Client: What is the most distinctive residue of this site?

Consultant: A tryptophan, set in a helix among leucine and isoleucine side chains. The target is a DUF6922 domain-containing protein from an unclassified Sediminibacterium. All the structures and binding changes we discuss come from computation, not measurement.

Client: The target sequence is: MSALVKYTVADFSDHLFWDFDRNKISLDQPQAQVVQRVLEYGLLKDWIVLTHLYPFQTILLTAMHLRTLDPKAMAFLINISGVSKEDFRCYTTIQSTHPHWSF

The starting nanobody, numbered sequentially rather than by an antibody scheme, is: QVQLVESGGGLVQAGGSLRLSCAASGFLSSNNLMGWYRQAPGKEREFVAAILNIGGNTYYADSVKGRFTISRDNAKNTVYLQMNSLKPEDTAVYYCAVLNFGGTPNGRGDTYWGQGTQVTVSS

Computed backbone of the complex, before any changes:
Amino acid sequence: MSALVKYTVADFSDHLFWDFDRNKISLDQPQAQVVQRVLEYGLLKDWIVLTHLYPFQTILLTAMHLRTLDPKAMAFLINISGVSKEDFRCYTTIQSTHPHWSF
Amino acid sequence: QVQLVESGGGLVQAGGSLRLSCAASGFLSSNNLMGWYRQAPGKEREFVAAILNIGGNTYYADSVKGRFTISRDNAKNTVYLQMNSLKPEDTAVYYCAVLNFGGTPNGRGDTYWGQGTQVTVSS
């Protein structure tokens, strides 16, 4: 991996943030909306941008606290991190409302 | 349809090494990862390692970091798992999988699994 590759918020695909100024995206902590849009509507290259901007563990924690998350996006995260589906707020909320819901 | 064929499993003594291979055939989406997962008898399937098809980013379970290395050969659509310093706890059926990234409209987030290859580590 070249240390000279530098990603910025400008490198996100245009379709993710057509409705707001991407220069207002915080670089300190990933915002829930940004994480969710990349996971649900991004290309794999957008995921690479996101993980360059923020530590993977921080992105994962943000995603685990989302009230809703597409099941395919949740499965992606589980399959690269080994966390349990029970650690996701969106899964726990669905189970308490629809106990036999399956992914 | 994607077909996955694992190879390289076997019986090895603790401290030994094995290299698993997984060859994919059929149609793969451009937005995927390939990975290795394992299941010991009476336990749930658990994540071992994964690699993205773009960028080459790799991910490892904490229990294998520093001992296992995942790699891929894009020309052969093949992923490899180099397993060093094997422990009896690594004994399991190892499954190869392809997972599509589910972030595009109209994308199918299908997961394809191989049939598995047995790895047995004796003390």

For the first step, what does Gly55Trp+Thr104Lys do to the nanobody?

Consultant: It brings a large predicted loss. In CDR2, Gly55 grazes target Ile48, while Thr104 in CDR3 skims the target from Glu40 to Leu43. Either longer side chain might crowd the interface, but the variant has no reliable pose to show it.

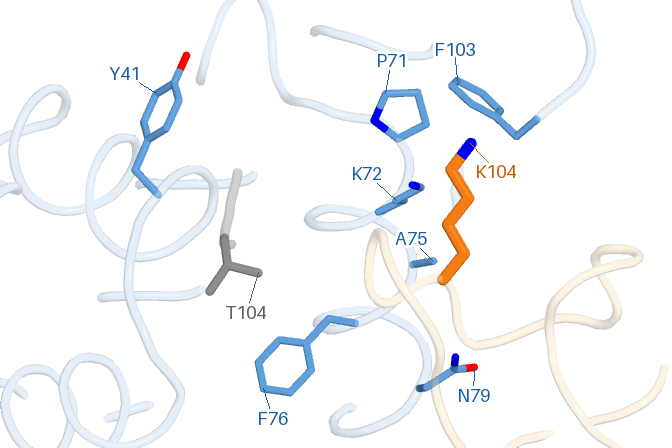
Thr104Lys on the earlier pose near target Tyr41, Lys72 and Phe76, with the old side chain gray, the new orange and the target blue. Each close-up shows one of several predicted models, with close polar atoms joined by dashes; some don't hold up in repeat predictions, and the text doesn't count them.

Client: And Gly109Ala, in CDR3?

Consultant: It is predicted to bind more weakly. The glycine just brushes target Lys72. The alanine variant cannot be placed with confidence, so contacts offer no explanation.

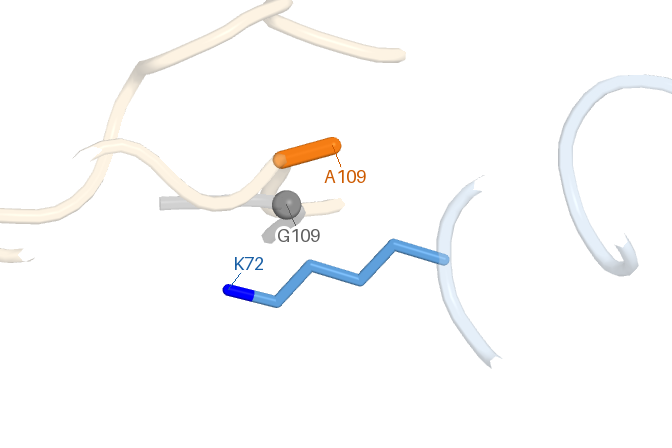
Gly109Ala on the earlier pose, with target Lys72.

Client: What about Leu52Thr+Leu99Tyr+Thr104Phe?

Consultant: That underperforms in silico, with an uncertain pose. Leu52 in CDR2 rests on target Leu44 and Ile48, a greasy patch that a small, polar threonine may cover poorly. But Leu99, against target Asn79, and Thr104 also change, so the cause stays open.

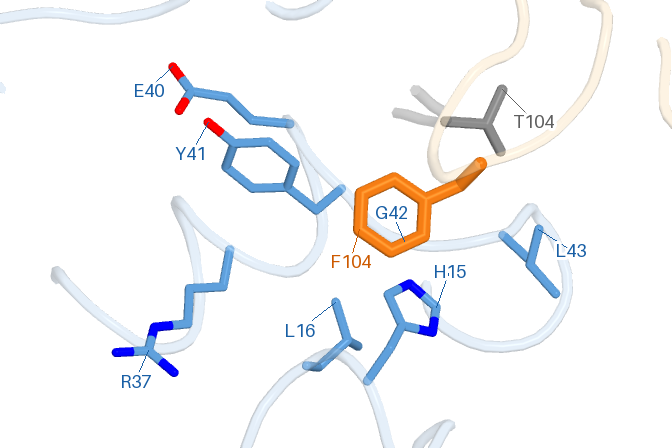
Thr104Phe on the earlier pose, by target Glu40, Tyr41 and Leu43.

Client: How does Ala50Leu+Gly55Ser+Gly103Ile fare?

Consultant: The predicted loss is large, and no dependable pose emerges. Ala50 and Gly55 only graze target Ile80 and Ile48, respectively. Gly103 hydrogen-bonds backbone to backbone with target Tyr41 and Gly42, an arrangement that branched isoleucine might disturb.

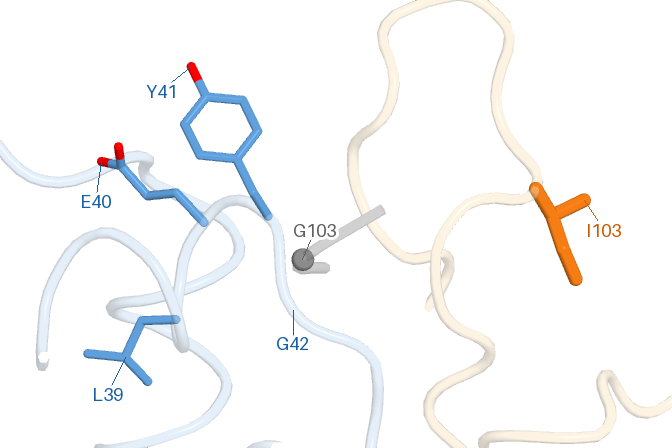
Gly103Ile on the earlier pose, beside target Tyr41 and Gly42.

Client: And Gly109Leu?

Consultant: A predicted gain makes it the incumbent, the best design so far. The leucine only brushes target Ala75 and Asn79, but the pose shifts. Nanobody Thr104 and Pro105 settle on target Gly42 and Phe76, respectively, and its Asn106 hydrogen-bonds to the target's Glu40 backbone, while its Leu33 and Phe101 give up some packing. The benefit may lie in this rearrangement.

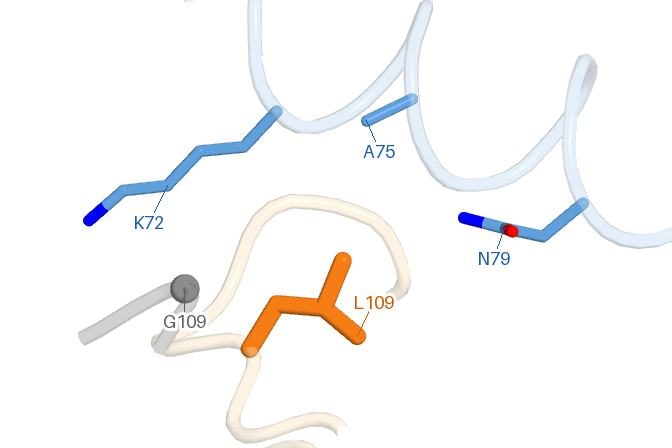
Gly109Leu with target Lys72, Ala75 and Asn79.

Client: What does Phe101Tyr do?

Consultant: It is predicted to bind much more weakly. This CDR3 phenylalanine lies against target Leu44 and Phe76. An added hydroxyl could be costly to bury without a partner, though the tyrosine's placement is uncertain.

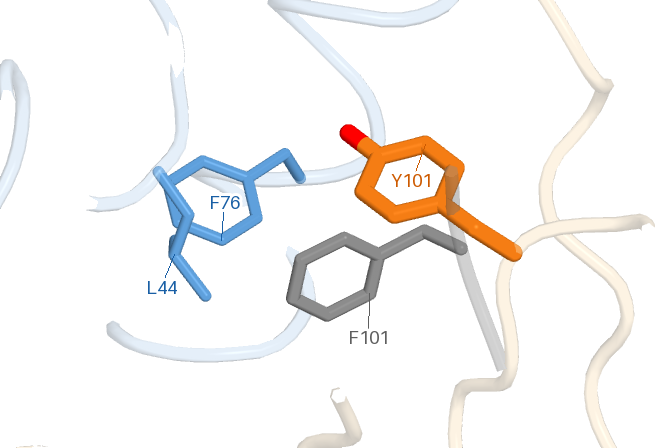
Phe101Tyr on the earlier pose, with target Leu44 and Phe76.

Client: And Phe101Tyr+Thr104Leu?

Consultant: Again a large predicted loss, with no trustworthy pose. Thr104 sits on target Gly42 and Leu43, and a greasier side chain there fails to rescue the tyrosine.

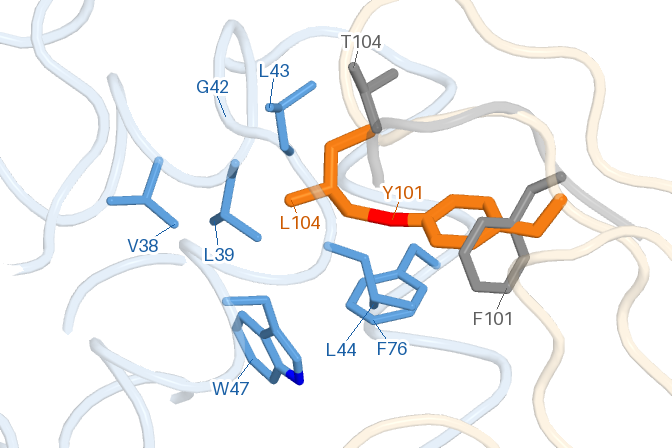
Thr104Leu and Phe101Tyr amid target Gly42, Leu43, Leu44 and Phe76.

Client: And Phe101Tyr+Gly102Pro?

Consultant: This pair outperforms the incumbent in silico and replaces it. In a shifted pose, Tyr101 hydrogen-bonds to the backbone of target Val38 and adds Gly42, Leu43 and Trp47 to its packing partners. Pro102 meets target Lys72, Ala73 and Phe76, where glycine had no steady contact, although the new contacts from Gly109Leu's rearrangement go. Since tyrosine alone loses, proline plausibly shapes the loop so the hydroxyl finds a partner.

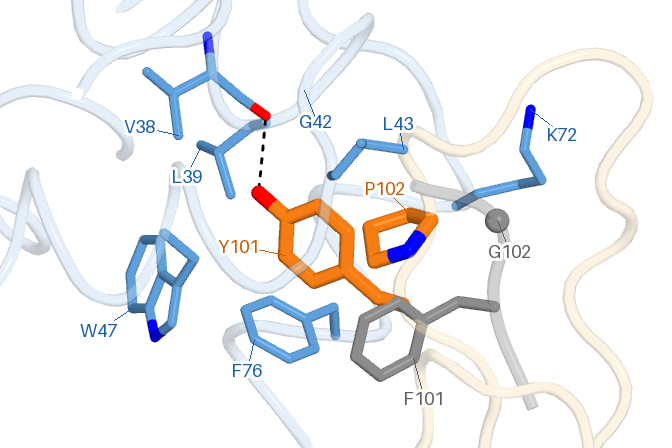
Phe101Tyr and Gly102Pro near target Val38, Trp47 and Phe76, with the old binder laid onto the new pose.

Client: What about Pro102Leu+Gly107His+Arg108His?

Consultant: It is predicted to bind more weakly. Proline's packing disappears, as do the light touches of nanobody 107 and 108 on target Lys72. The pose moves, and none of the new side chains holds a steady contact. Losing the rigid ring is a likely but unisolated cause.

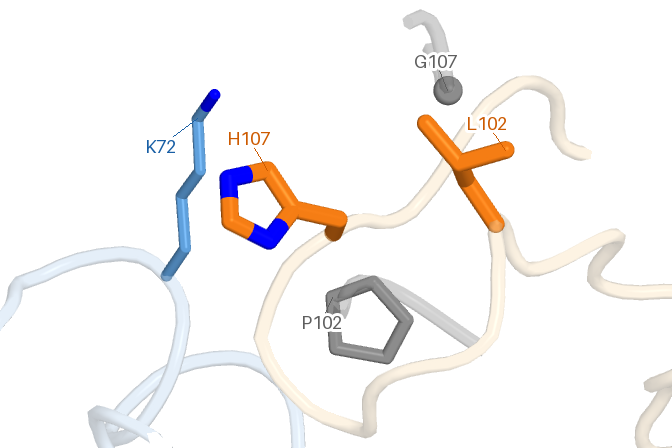
Pro102Leu and Gly107His near target Lys72, with the old binder laid onto the new pose.

Client: And Leu99Phe, in CDR3?

Consultant: It is predicted to bind more tightly and is carried forward. Leucine packs only against target Asn79, whereas the broader ring also reaches Phe76 and Ile80, apparently filling out a hydrophobic patch. Nanobody Leu109 gains packing on target Ala75 and Phe76, though its Asn31 loses a hydrogen bond to the target's Leu44 backbone.

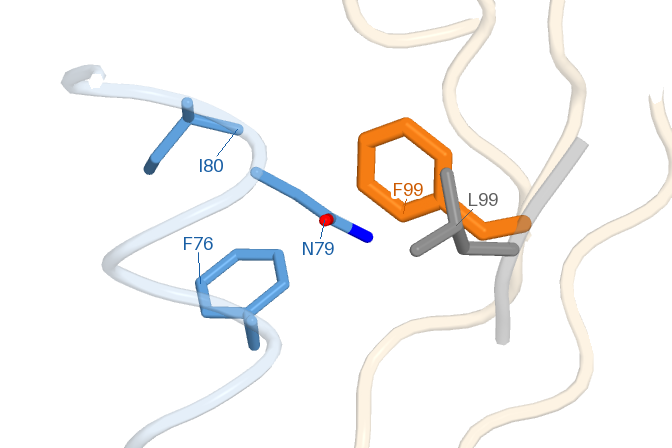
Leu99Phe against target Phe76, Asn79 and Ile80.

Client: How about Tyr59Met+Thr104Ile+Leu109Tyr?

Consultant: It underperforms badly in silico, and its pose is unclear. Tyr59 in CDR2 hydrogen-bonds to target Trp47 and leans on Phe56 and Ile80; methionine has neither its ring nor its hydroxyl. Replacing Leu109, which lies on target Lys72, Ala75 and Phe76, or the barely engaged Thr104 could also contribute.

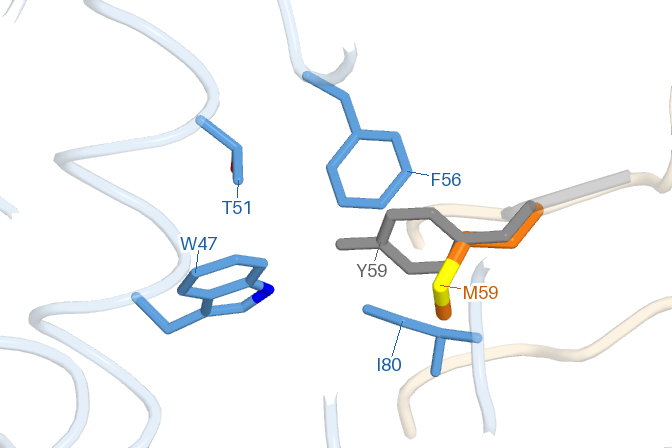
Tyr59Met on the earlier pose, with target Trp47, Phe56 and Ile80.

Client: And Leu52Ile+Asn100Phe+Thr104Leu?

Consultant: A predicted gain, so all three join the incumbent. Where threonine grazed target Lys72, Leu104 packs against Tyr41 and forms a backbone hydrogen bond with Gly42. Nanobody Pro102 and Gly103 also engage target Leu39, while its Leu109 loses some packing. Ile52 keeps target Leu44 but leaves Ile48, and Phe100, like the asparagine, merely brushes target Phe76. A better-seated CDR3 may explain the result, but no single mutation can be credited.

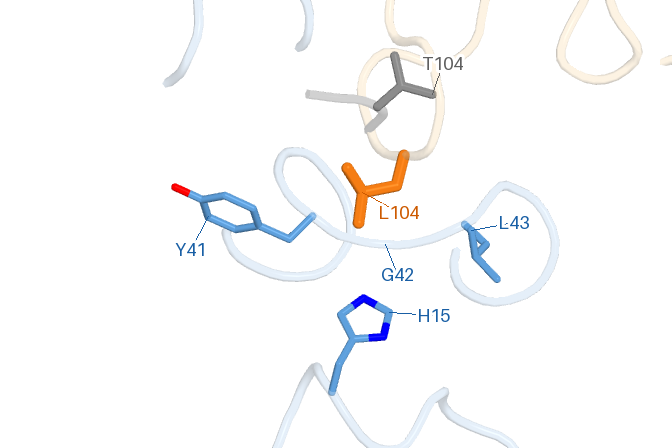
Thr104Leu with target Tyr41, Gly42 and Leu43.

Client: What does Phe99Tyr do?

Consultant: One hydroxyl brings a large predicted loss. The ring keeps target Asn79 and Ile80 but loses Phe76, and the nanobody's framework Tyr37 stops packing on Asn79. This spot seems to accommodate a polar tip poorly.

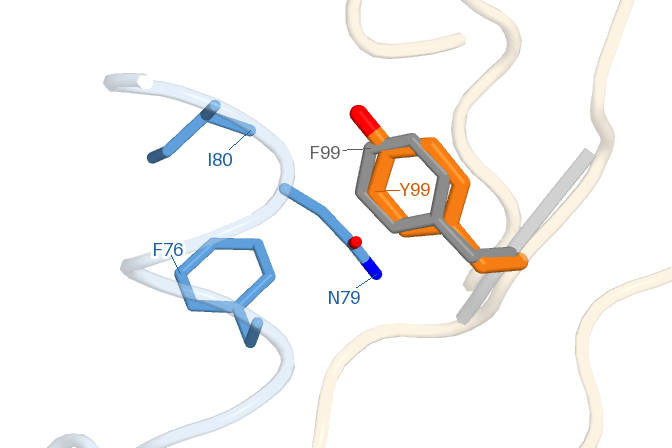
Phe99Tyr with target Phe76, Asn79 and Ile80.

Client: And Tyr59Leu+Gly107Glu?

Consultant: It is predicted to bind far more weakly. Leu59 retains target Ile80 but loses Phe56 and the hydrogen bond to Trp47. Framework Phe47 of the nanobody also comes off target Asn79, Ser81 and Gly82. Glu107 makes no steady contact, where glycine grazed target Lys72. The missing tyrosine is the likelier cause, though it never changes alone.

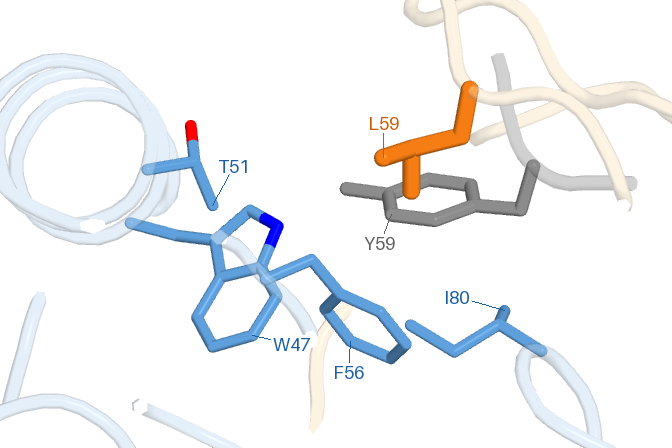
Tyr59Leu with target Trp47, Phe56 and Ile80.

Client: What about Gly55Ala+Asn57Gln?

Consultant: Predicted binding is essentially unchanged, so the incumbent stays. Both new CDR2 side chains pack on target Ile48, and glutamine preserves asparagine's hydrogen bond to target Thr51. The extra contact brings no evident benefit.

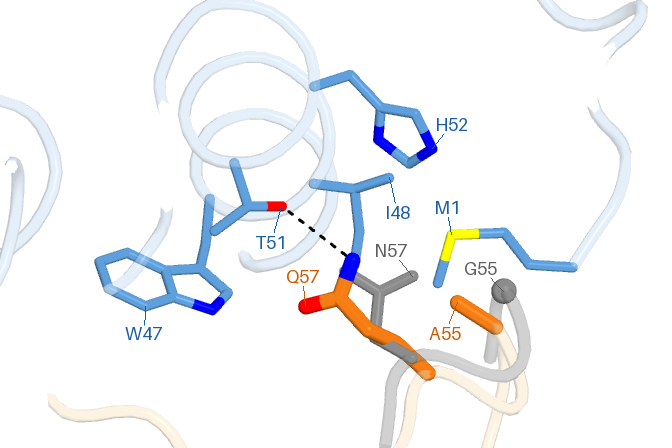
Asn57Gln and Gly55Ala near target Ile48 and Thr51.

Client: And Tyr101Ile?

Consultant: It underperforms by a wide margin in silico. Isoleucine keeps only target Phe76, giving up Leu43, Leu44, Trp47 and the hydrogen bond to Val38. Nanobody Phe99 also loses target Phe76 and Ile80, suggesting that the tyrosine helps seat its neighbors.

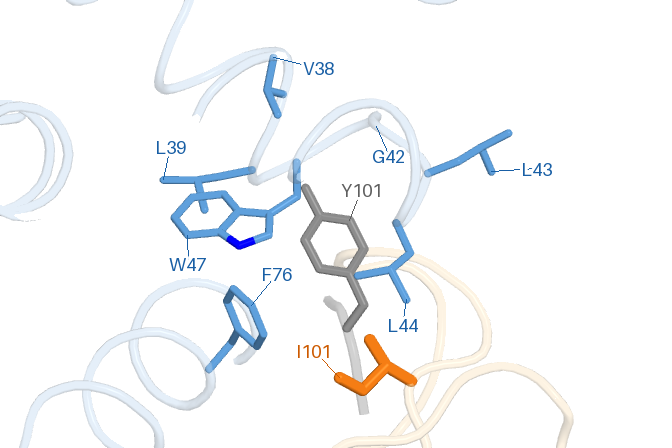
Tyr101Ile among target Val38, Leu44, Trp47 and Phe76.

Client: And Phe99Ile+Pro102Gly?

Consultant: The predicted loss is large. Ile99 reaches only target Asn79, Gly102 holds none of proline's contacts, and nanobody Gly103 loses its backbone bond to target Leu39. Less hydrophobic surface and a looser loop could both matter.

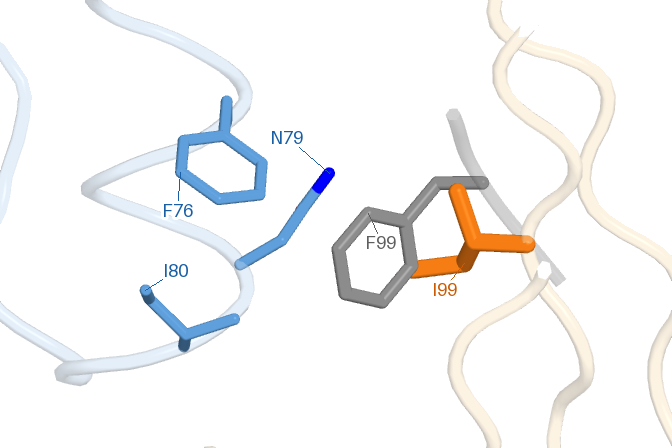
Phe99Ile with target Phe76, Asn79 and Ile80.

Client: Which design is best overall?

Consultant: The one carrying Leu52Ile+Leu99Phe+Asn100Phe+Phe101Tyr+Gly102Pro+Thr104Leu+Gly109Leu. It is predicted to bind much more tightly than the start, with a confidently modelled interface.

Its sequence is: QVQLVESGGGLVQAGGSLRLSCAASGFLSSNNLMGWYRQAPGKEREFVAAIINIGGNTYYADSVKGRFTISRDNAKNTVYLQMNSLKPEDTAVYYCAVFFYPGLPNGRLDTYWGQGTQVTVSS

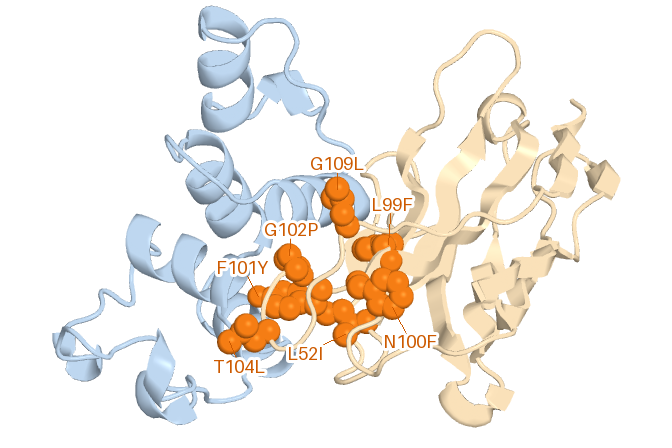
The final complex, with the target pale blue, the nanobody pale orange and the mutated side chains as orange spheres.

Client: So what does this target want from a binder?

Consultant: The predictions favor hydrophobic rings around target Phe76: on the nanobody, phenylalanine at 99, and tyrosine at 101 paired with proline at 102, so that the hydroxyl reaches the target's Val38 backbone. The best design also has nanobody Gly103 and Leu104 bonding to the backbone of target Leu39 and Gly42, and leucine at 109.

Beyond CDR3, they favor keeping the nanobody's Tyr59 against target Trp47, while its framework Tyr37 and Phe47 cover the stretch around target Asn79. They argue against a hydroxyl at nanobody 99, a short aliphatic side chain at 101, and tyrosine at 101 without the neighboring proline.